User: What is the target?

Model: It is BolA, a stress-induced morphogen from Pseudomonadota.

User: Here are the sequences.

Target: MVTSEDIKQRLETALDAEVEVIDESHLHAGHEGAKSGGRHYRVKLKSARFNGLRTLARHRLVYDALAEWMKKEIHALAIDSTEDSTEDA

Starting 94-residue minibinder: SNSPEALVIPMFRDDITEEEVRNAVRYVVSMLRKSREVHLFIVLEDPEDYEEAFRFISRGFKRFLRENGLREDRDIKLRERREGDVLVFIIRKQ

Modelled complex:
């Protein structure tokens, strides 16, 4: 079972990022949301790894870091990414 | 928010259904309440037919947006593109 803290630590390590994770599963679908399995998360990330990257490239980095969980554990992922221009990429 | 909201959804062979497309639209609609622009990335994982899956998802997505009161070129601008195994929608409120 994957927790918000697991997601946070994976992203912090993989992307050298400051990360906040919010479980938004309660906002998705009606009362039968659990029927589809998986949870819905919002991740807010700040990392120099995003510097100069377009949105698709940033999202690919995040998706790839969490790929093993993106079926059974994570059904949908909302991403708010921020460059860190105070550090070199 | 200042930057576009992004939503990434994996869709596996058995999950390429109208219900999953409708669920994606509902999430996008919810995000558009707070943001003027949403980027949706639907990652196809091992579909039987990529072109059929892309067409199915694209048609369903546009239909369900209209059912939620969001008409292309009236309420939103919608851009669609394919990048390998990913179907990208860029949705912006007008």
């Amino acid at each position: 079972m994957v927790t918000s803290e697991d997601i946070k630590q994976r992203l912090e390590t993989a992307l050298d990022a400051e990360v906040e994770v919010i479980d938004e599963s309660h906002l998705h679908a009606g009362h039968e949301g659990a029927k589809s399995g998986g949870r819905h998360y919002r991740v807010k990330l700040k990392s120099a790894r995003f510097n100069g990257l377009r949105t698709l490239a940033r999202h690919r980095l995040v998706y790839d870091a969490l790929a093993e969980w993106m079926k059974k554990e994570i059904h949908a992922l909302a991403i708010d990414s921020t460059e860190d221009s105070t550090e070199d990429a | 928010s200042n930057s576009p909201e992004a939503l990434v959804i994996p869709m596996f062979r058995d999950d390429i259904t109208e219900e999953e497309v409708r669920n994606a639209v509902r999430y996008v609609v919810s995000m558009l309440r707070k943001s003027r622009e949403v980027h949706l990335f639907i990652v196809l994982e091992d579909p039987e037919d990529y072109e059929e899956a892309f067409r199915f998802i694209s048609r369903g997505f546009k239909r369900f947006l209209r059912e939620n009161g969001l008409r292309e070129d009236r309420d939103i601008k919608l851009r669609e593109r394919r990048e390998g195994d990913v179907l990208v929608f860029i949705i912006r409120k007008q």

Where does the binder sit?

Model: Its first strand pairs with the target strand bearing Leu77 and Ile79, while its sheet lies against the target helix running through Thr55, Leu56, His59, Arg60 and Tyr63. All structures and binding effects here are computed predictions, not measurements.

User: I'll compare each variant with the baseline, the best design so far. Edits name binder residues, and the partners they touch are the target's. Ile9 rests on Ala76, and Glu45 hydrogen-bonds to Tyr63. Should I9V+E45I bind worse than the starting design?

Model: No, it is predicted to bind about the same, so the baseline stays. Val9 only grazes the target's His75 and Ala76, while Ile45 trades the hydrogen bond for contact with Lys71. That bond appears dispensable.

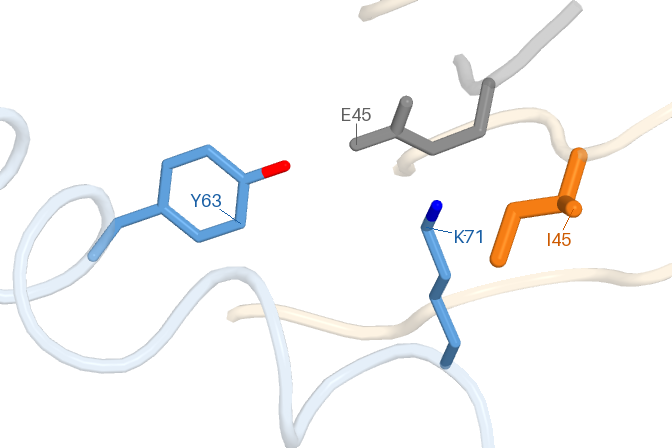
E45I beside the target's Tyr63 and Lys71, with the old side chain gray, the new one orange and target residues blue. These views use one predicted model apiece and draw its polar contacts as dashes; only those that persist from model to model count as bonds in the text.

User: Glu5 forms a salt bridge with the target's Arg42, and Arg26 has no lasting contact. If I order E5V+R26W, do I get better or worse binding?

Model: Neither; the prediction is about level. Val5 gives up the salt bridge, and Trp26 reaches the target's His31. The loss and gain may cancel, or both may matter little.

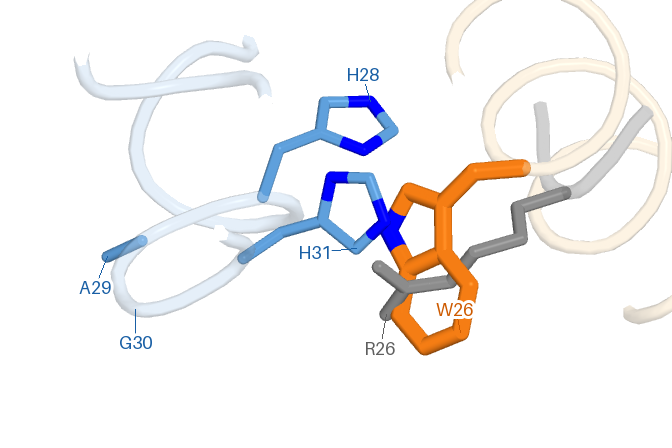
R26W with the target's His28, Ala29, Gly30 and His31.

User: Val8 pairs its backbone with the target's Leu77 and touches Tyr63, while Phe12 lies against Lys71. Would V8I+F12D be an upgrade?

Model: No, more of a wash in the predictions. Ile8 keeps the pairing and adds the target's Ile79, and Asp12 still touches Lys71. The main contacts survive, which may explain the tie.

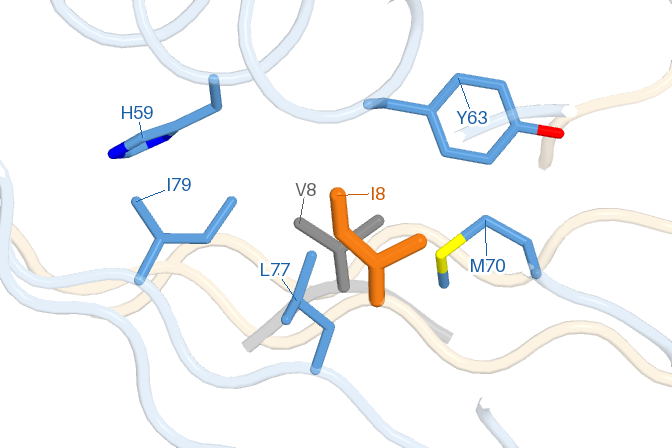
V8I among the target's His59, Tyr63, Met70, Leu77 and Ile79.

User: Val86, in the binder's fourth strand, just brushes the target's Arg60. Does V86A bind more tightly?

Model: Yes, it is predicted to, and it becomes the baseline. Ala86 is just as peripheral, though the binder's Met31 now meets the target's Ala78. A smaller side chain might let the binder settle differently, but the local contacts don't explain the gain.

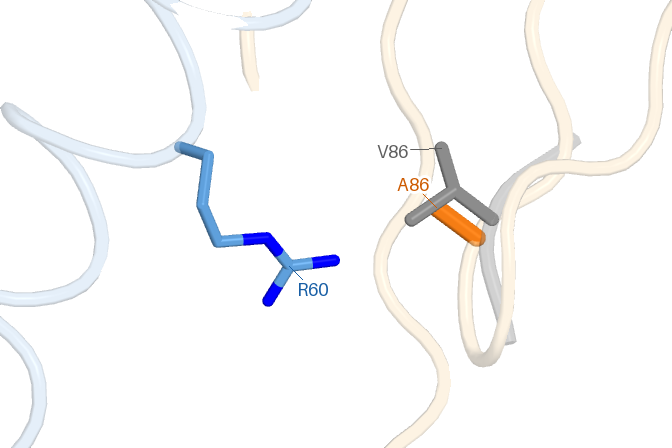
V86A near the target's Arg60.

User: Phe12 now lies against the target's Met70 and Lys71. Which binds more tightly, F12K or the baseline?

Model: The baseline is expected to. Lys12 hydrogen-bonds to the backbone of the target's Lys71 but leaves Met70, and the binder's Ile9 and Met31 lose contacts too. In this setting, the new bond apparently fails to repay the lost packing.

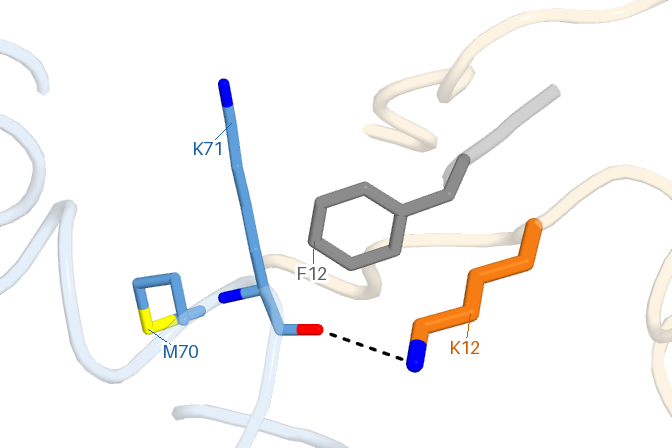
F12K beside the target's Met70 and Lys71.

User: Leu7, in the first strand, touches the target's Ala78. With the same Phe12 replacement, should L7Y+F12K bind worse than the baseline?

Model: Yes, far worse by prediction. Tyr7 spreads over the target's Ala76, Leu77 and Ala78, while Lys12 behaves as before. The binder's Ile9 and Tyr27 lose Ala76. Since F12K alone costs less, the tyrosine probably adds harm by crowding its neighbours.

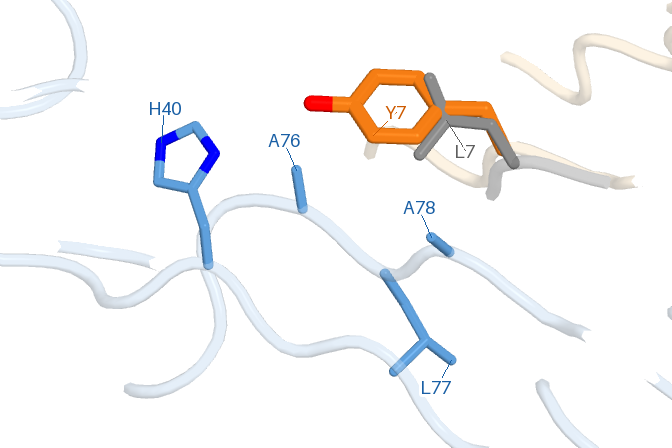
L7Y with the target's His40, Ala76, Leu77 and Ala78.

User: Glu5 bridges to the target's Arg42, and Glu83, in the third strand, leans on Leu56. Is E5A+E83Q better or worse?

Model: Worse; predicted binding drops and the pose shifts. Ala5 loses the salt bridge, and Gln83 leaves the target's Leu56, only skimming Arg60. Removing acids near two target arginines could weaken attraction, but neither edit can be singled out.

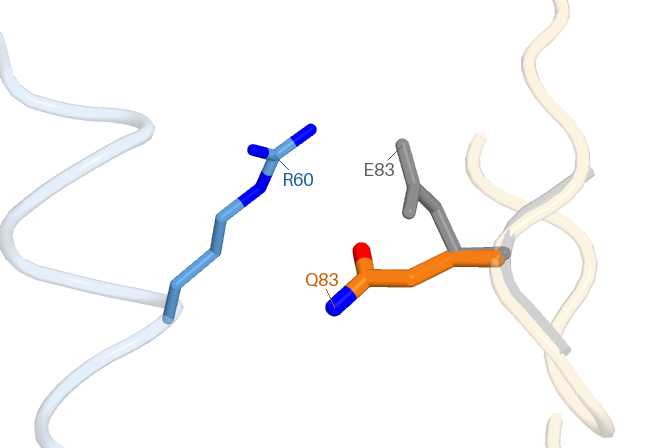
E83Q near the target's Arg60, with the old binder laid onto the new pose.

User: Phe41, in the second strand, presses against the target's His59, and Ala86 is at the fringe of Arg60. Would F41Y+A86L be an upgrade?

Model: No, a predicted downgrade, with a shifted pose. Tyr41 touches the target's Leu56 and hydrogen-bonds to His59, while Leu86 stays marginal. The binder's Val8 loses His59. Either the added hydroxyl or the bulk at 86 could disturb the fit.

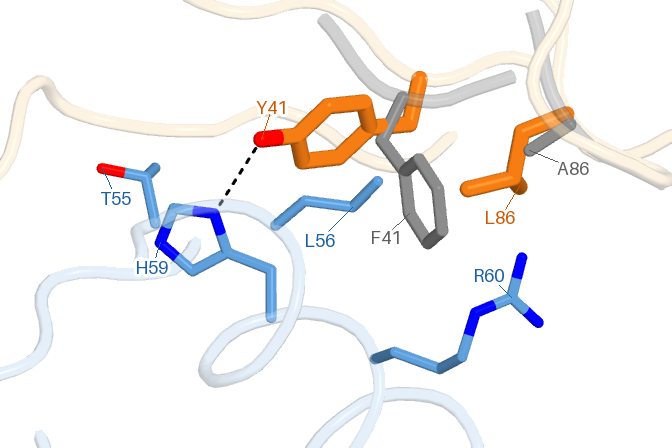
F41Y+A86L with the target's Thr55, Leu56, His59 and Arg60.

User: Ile9 touches the target's Ala76, and Glu20, in the first helix, hydrogen-bonds to His75. Does I9F+E20R bind more tightly?

Model: No, less tightly in the model. Phe9 keeps Ala76, while Arg20 forms a salt bridge with the target's Glu32 and bonds to the His75 backbone. These contacts look favorable and leave the decline unexplained.

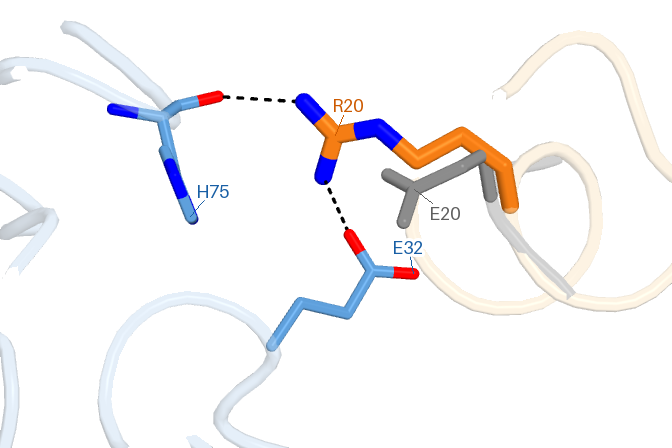
E20R with the target's Glu32 and His75.

User: Ala6 pairs its backbone with the target's Ile79 and touches both it and His59. Met11 has no stable partner. Which binds more tightly, A6V+M11L or the baseline?

Model: The variant, by prediction, so both edits carry forward. Val6 keeps the pairing and nestles between the target's Thr55 and Ile79, while Leu11 makes no lasting contact. Valine suits a strand and may fill this space better, though the pair alone cannot establish that.

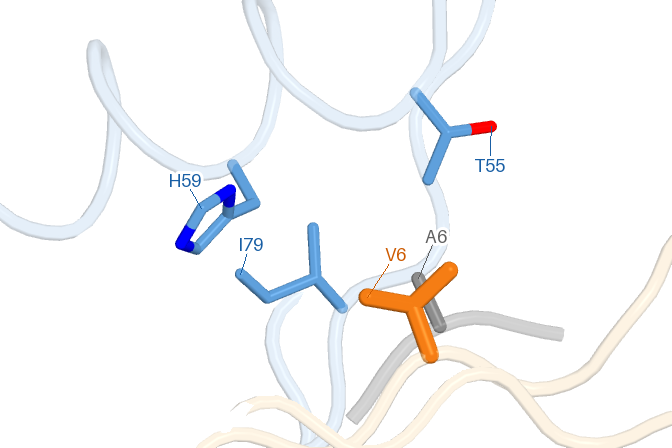
A6V with the target's Thr55, His59 and Ile79.

User: Ile9 now only grazes the target's His75 and Ala76, while Tyr27, in the first helix, covers His28, His40 and Ala76. Should I9L+Y27R bind worse?

Model: Yes, it is expected to. Leu9 touches Ala76. Arg27 keeps the target's His28 and hydrogen-bonds to His40, but abandons Ala76. A flexible, charged chain may cover this patch less well than a ring, although Leu9 could contribute.

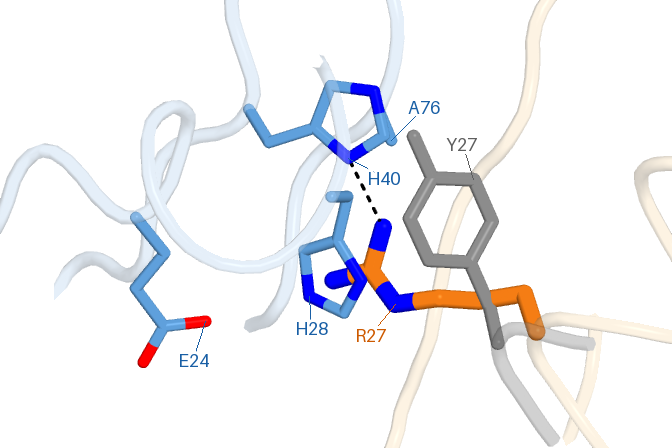
Y27R with the target's Glu24, His28, His40 and Ala76.

User: Glu5 bridges to the target's Arg42, and Val43, in the second strand, meets Tyr63. Is E5D+V43F better or worse?

Model: Far worse, according to the prediction. Asp5 keeps the bridge but lies near the target's like-charged Asp80, and Phe43 extends to His59 and Arg60. The binder's Val6 and Leu7 lose contacts. Repulsion, a ring wedging the surfaces apart, or both could be responsible.

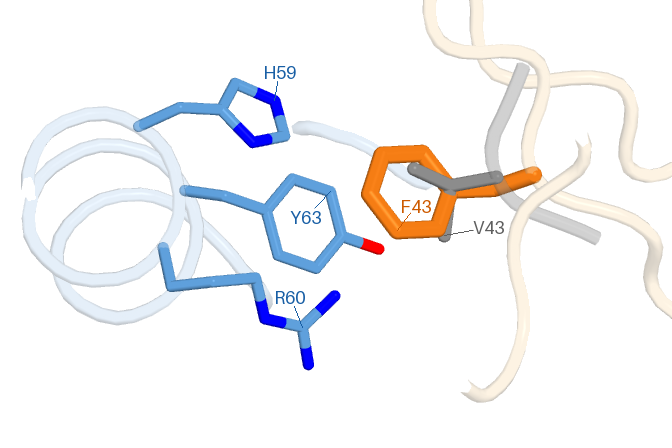
V43F against the target's His59, Arg60 and Tyr63.

User: Ile9 still sits loosely by the target's His75 and Ala76. Would I9Y alone be an upgrade?

Model: No, the computed binding is about the same. Tyr9 contacts both residues and hydrogen-bonds to His75. Extra contact at this position seems to buy little.

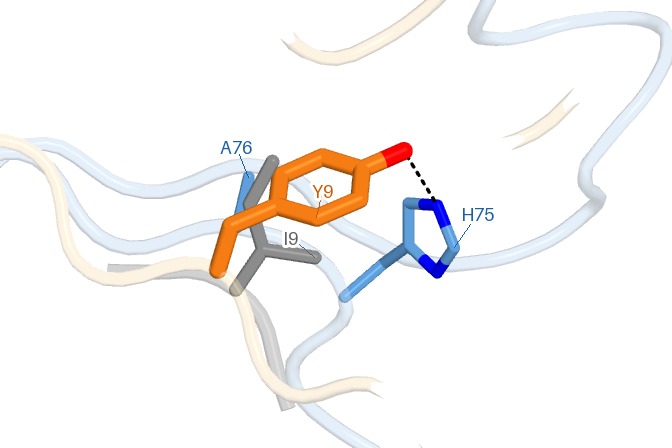
I9Y beside the target's His75 and Ala76.

User: His39, in the second strand, rests against the target's Thr55. Does H39R bind more tightly?

Model: No, about as tightly in the model. Arg39 hydrogen-bonds to Thr55, suggesting that either polar side chain can serve there.

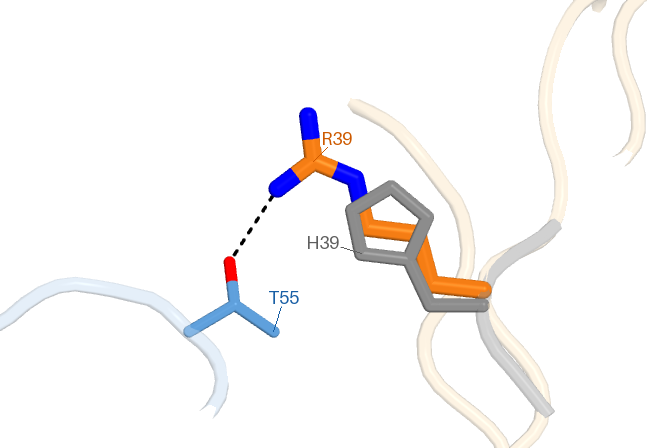
H39R beside the target's Thr55.

User: Glu5 has its bridge to the target's Arg42, and Val8 touches His59 and Tyr63 while pairing with Leu77. Which binds more tightly, E5W+V8I or the baseline?

Model: The baseline, by a wide predicted margin. Trp5 exchanges the bridge for contact with the target's Arg42, Ile79 and Asp80. Ile8 adds packing with Leu77 and Ile79, but the binder's Val6 loses Thr55. Earlier variants tolerate both Ile8 and losing the bridge, so tryptophan's bulk is a suspect, as is crowding between Ile8 and the newer Val6.

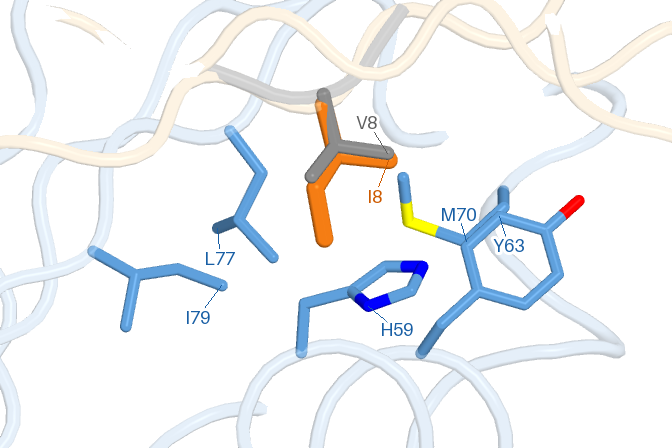
V8I with the target's His59, Tyr63, Met70, Leu77 and Ile79.

User: In the binder's first helix, Asn23 has no persistent contact and Ser30 skims the target's His28. Should N23I+S30T bind worse?

Model: No, it should bind about the same, by prediction. Ile23 brushes the target's Glu32 and His75, and Thr30 sits closer against His28. These contacts are probably too peripheral to matter.

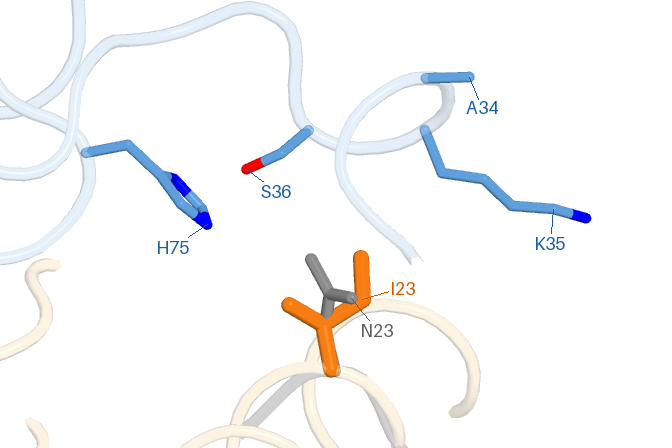
N23I near the target's Ala34, Lys35, Ser36 and His75.

User: Phe12 now touches the target's Lys71, and Met31, in the first helix, lies lightly by Arg42 and Ala78. Is F12K+M31L better or worse?

Model: Better; predicted binding improves, and this becomes the baseline. Lys12 and Leu31 only graze the target's Lys71 and Arg42, respectively, while the binder's His39 gains a hydrogen bond to Thr55. F12K alone hurts an earlier baseline, so Leu31 or the changed background may make the difference. The edited residues' contacts offer no clear explanation.

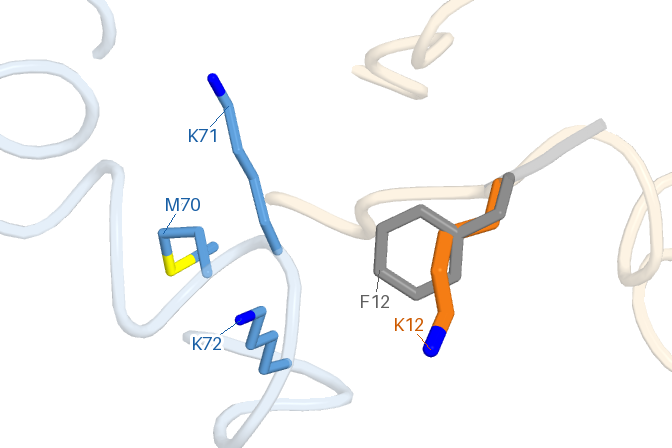
F12K near the target's Met70, Lys71 and Lys72.

User: Val6 sits between the target's Thr55 and Ile79. Would reverting it with V6A be an upgrade?

Model: No, a large predicted downgrade. Ala6 keeps the backbone pairing but touches the target's His59 in place of Thr55. The binder's Val8, Tyr27 and His39 also lose interactions. This single edit supports the idea that valine's branched side chain helps seat the whole interface.

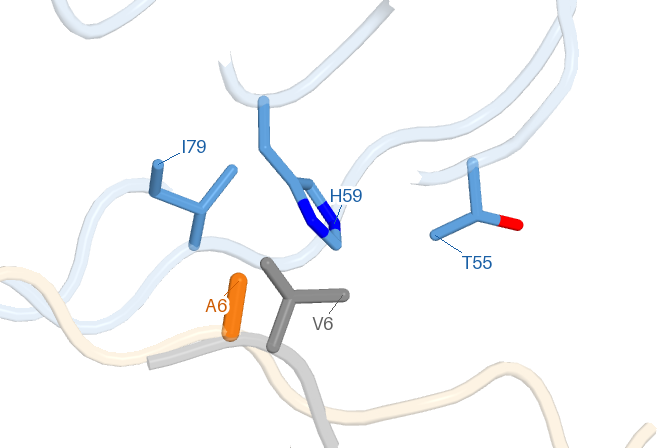
V6A with the target's Thr55, His59 and Ile79.

User: Phe41 now spans the target's Thr55, Leu56 and His59. Does F41H bind more tightly?

Model: No, far less tightly by prediction. His41 hydrogen-bonds to the target's His59 but lets go of Thr55, as do the binder's Val6 and, in its hydrogen bond, His39. Tyr41 makes a bond to His59 in a weaker variant too, so this patch likely prefers a nonpolar ring.

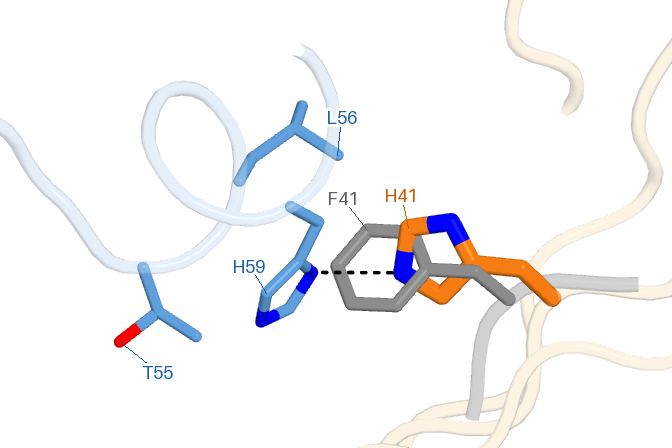
F41H with the target's Thr55, Leu56 and His59.

User: Which design is best overall?

Model: The one carrying A6V+M11L+F12K+M31L+V86A. It is predicted to bind far better than the start, with a confidently modelled interface.

Its sequence is: SNSPEVLVIPLKRDDITEEEVRNAVRYVVSLLRKSREVHLFIVLEDPEDYEEAFRFISRGFKRFLRENGLREDRDIKLRERREGDALVFIIRKQ

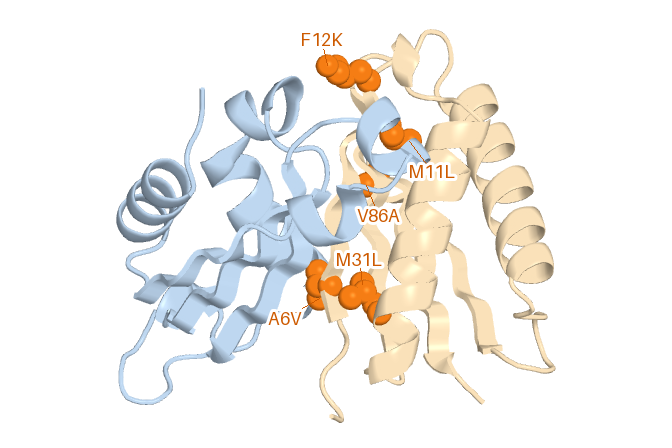
The final complex, with the target pale blue, the binder pale orange and side chains that differ from the start as orange spheres.

User: So what does this target want from a binder?

Model: The predictions favor a strand that pairs with the target's Ile79 and Leu77 through compact, branched residues at binder positions 6 and 8, alongside a nonpolar ring at 41 covering the target's Thr55, Leu56 and His59. Val6 and Phe41 have the clearest support, and alanine is favored over valine at 86.

With less certainty, they favor keeping the binder's Val43 against the target's Tyr63, Tyr27 over His28, His40 and Ala76, and Glu83 by Leu56. The binder's Glu5 and Asp85 complement the target's Arg42 and Arg60. Binder positions 9 and 39 allow some variety, while 12 depends on context.

The predictions discourage shrinking position 6, putting a polar ring at 41 and, more tentatively, adding large rings at 5, 7 or 43. Extra hydrogen bonds or contacts are not enough: the favored designs preserve the snug fit of the binder's sheet against the target's strand and helix.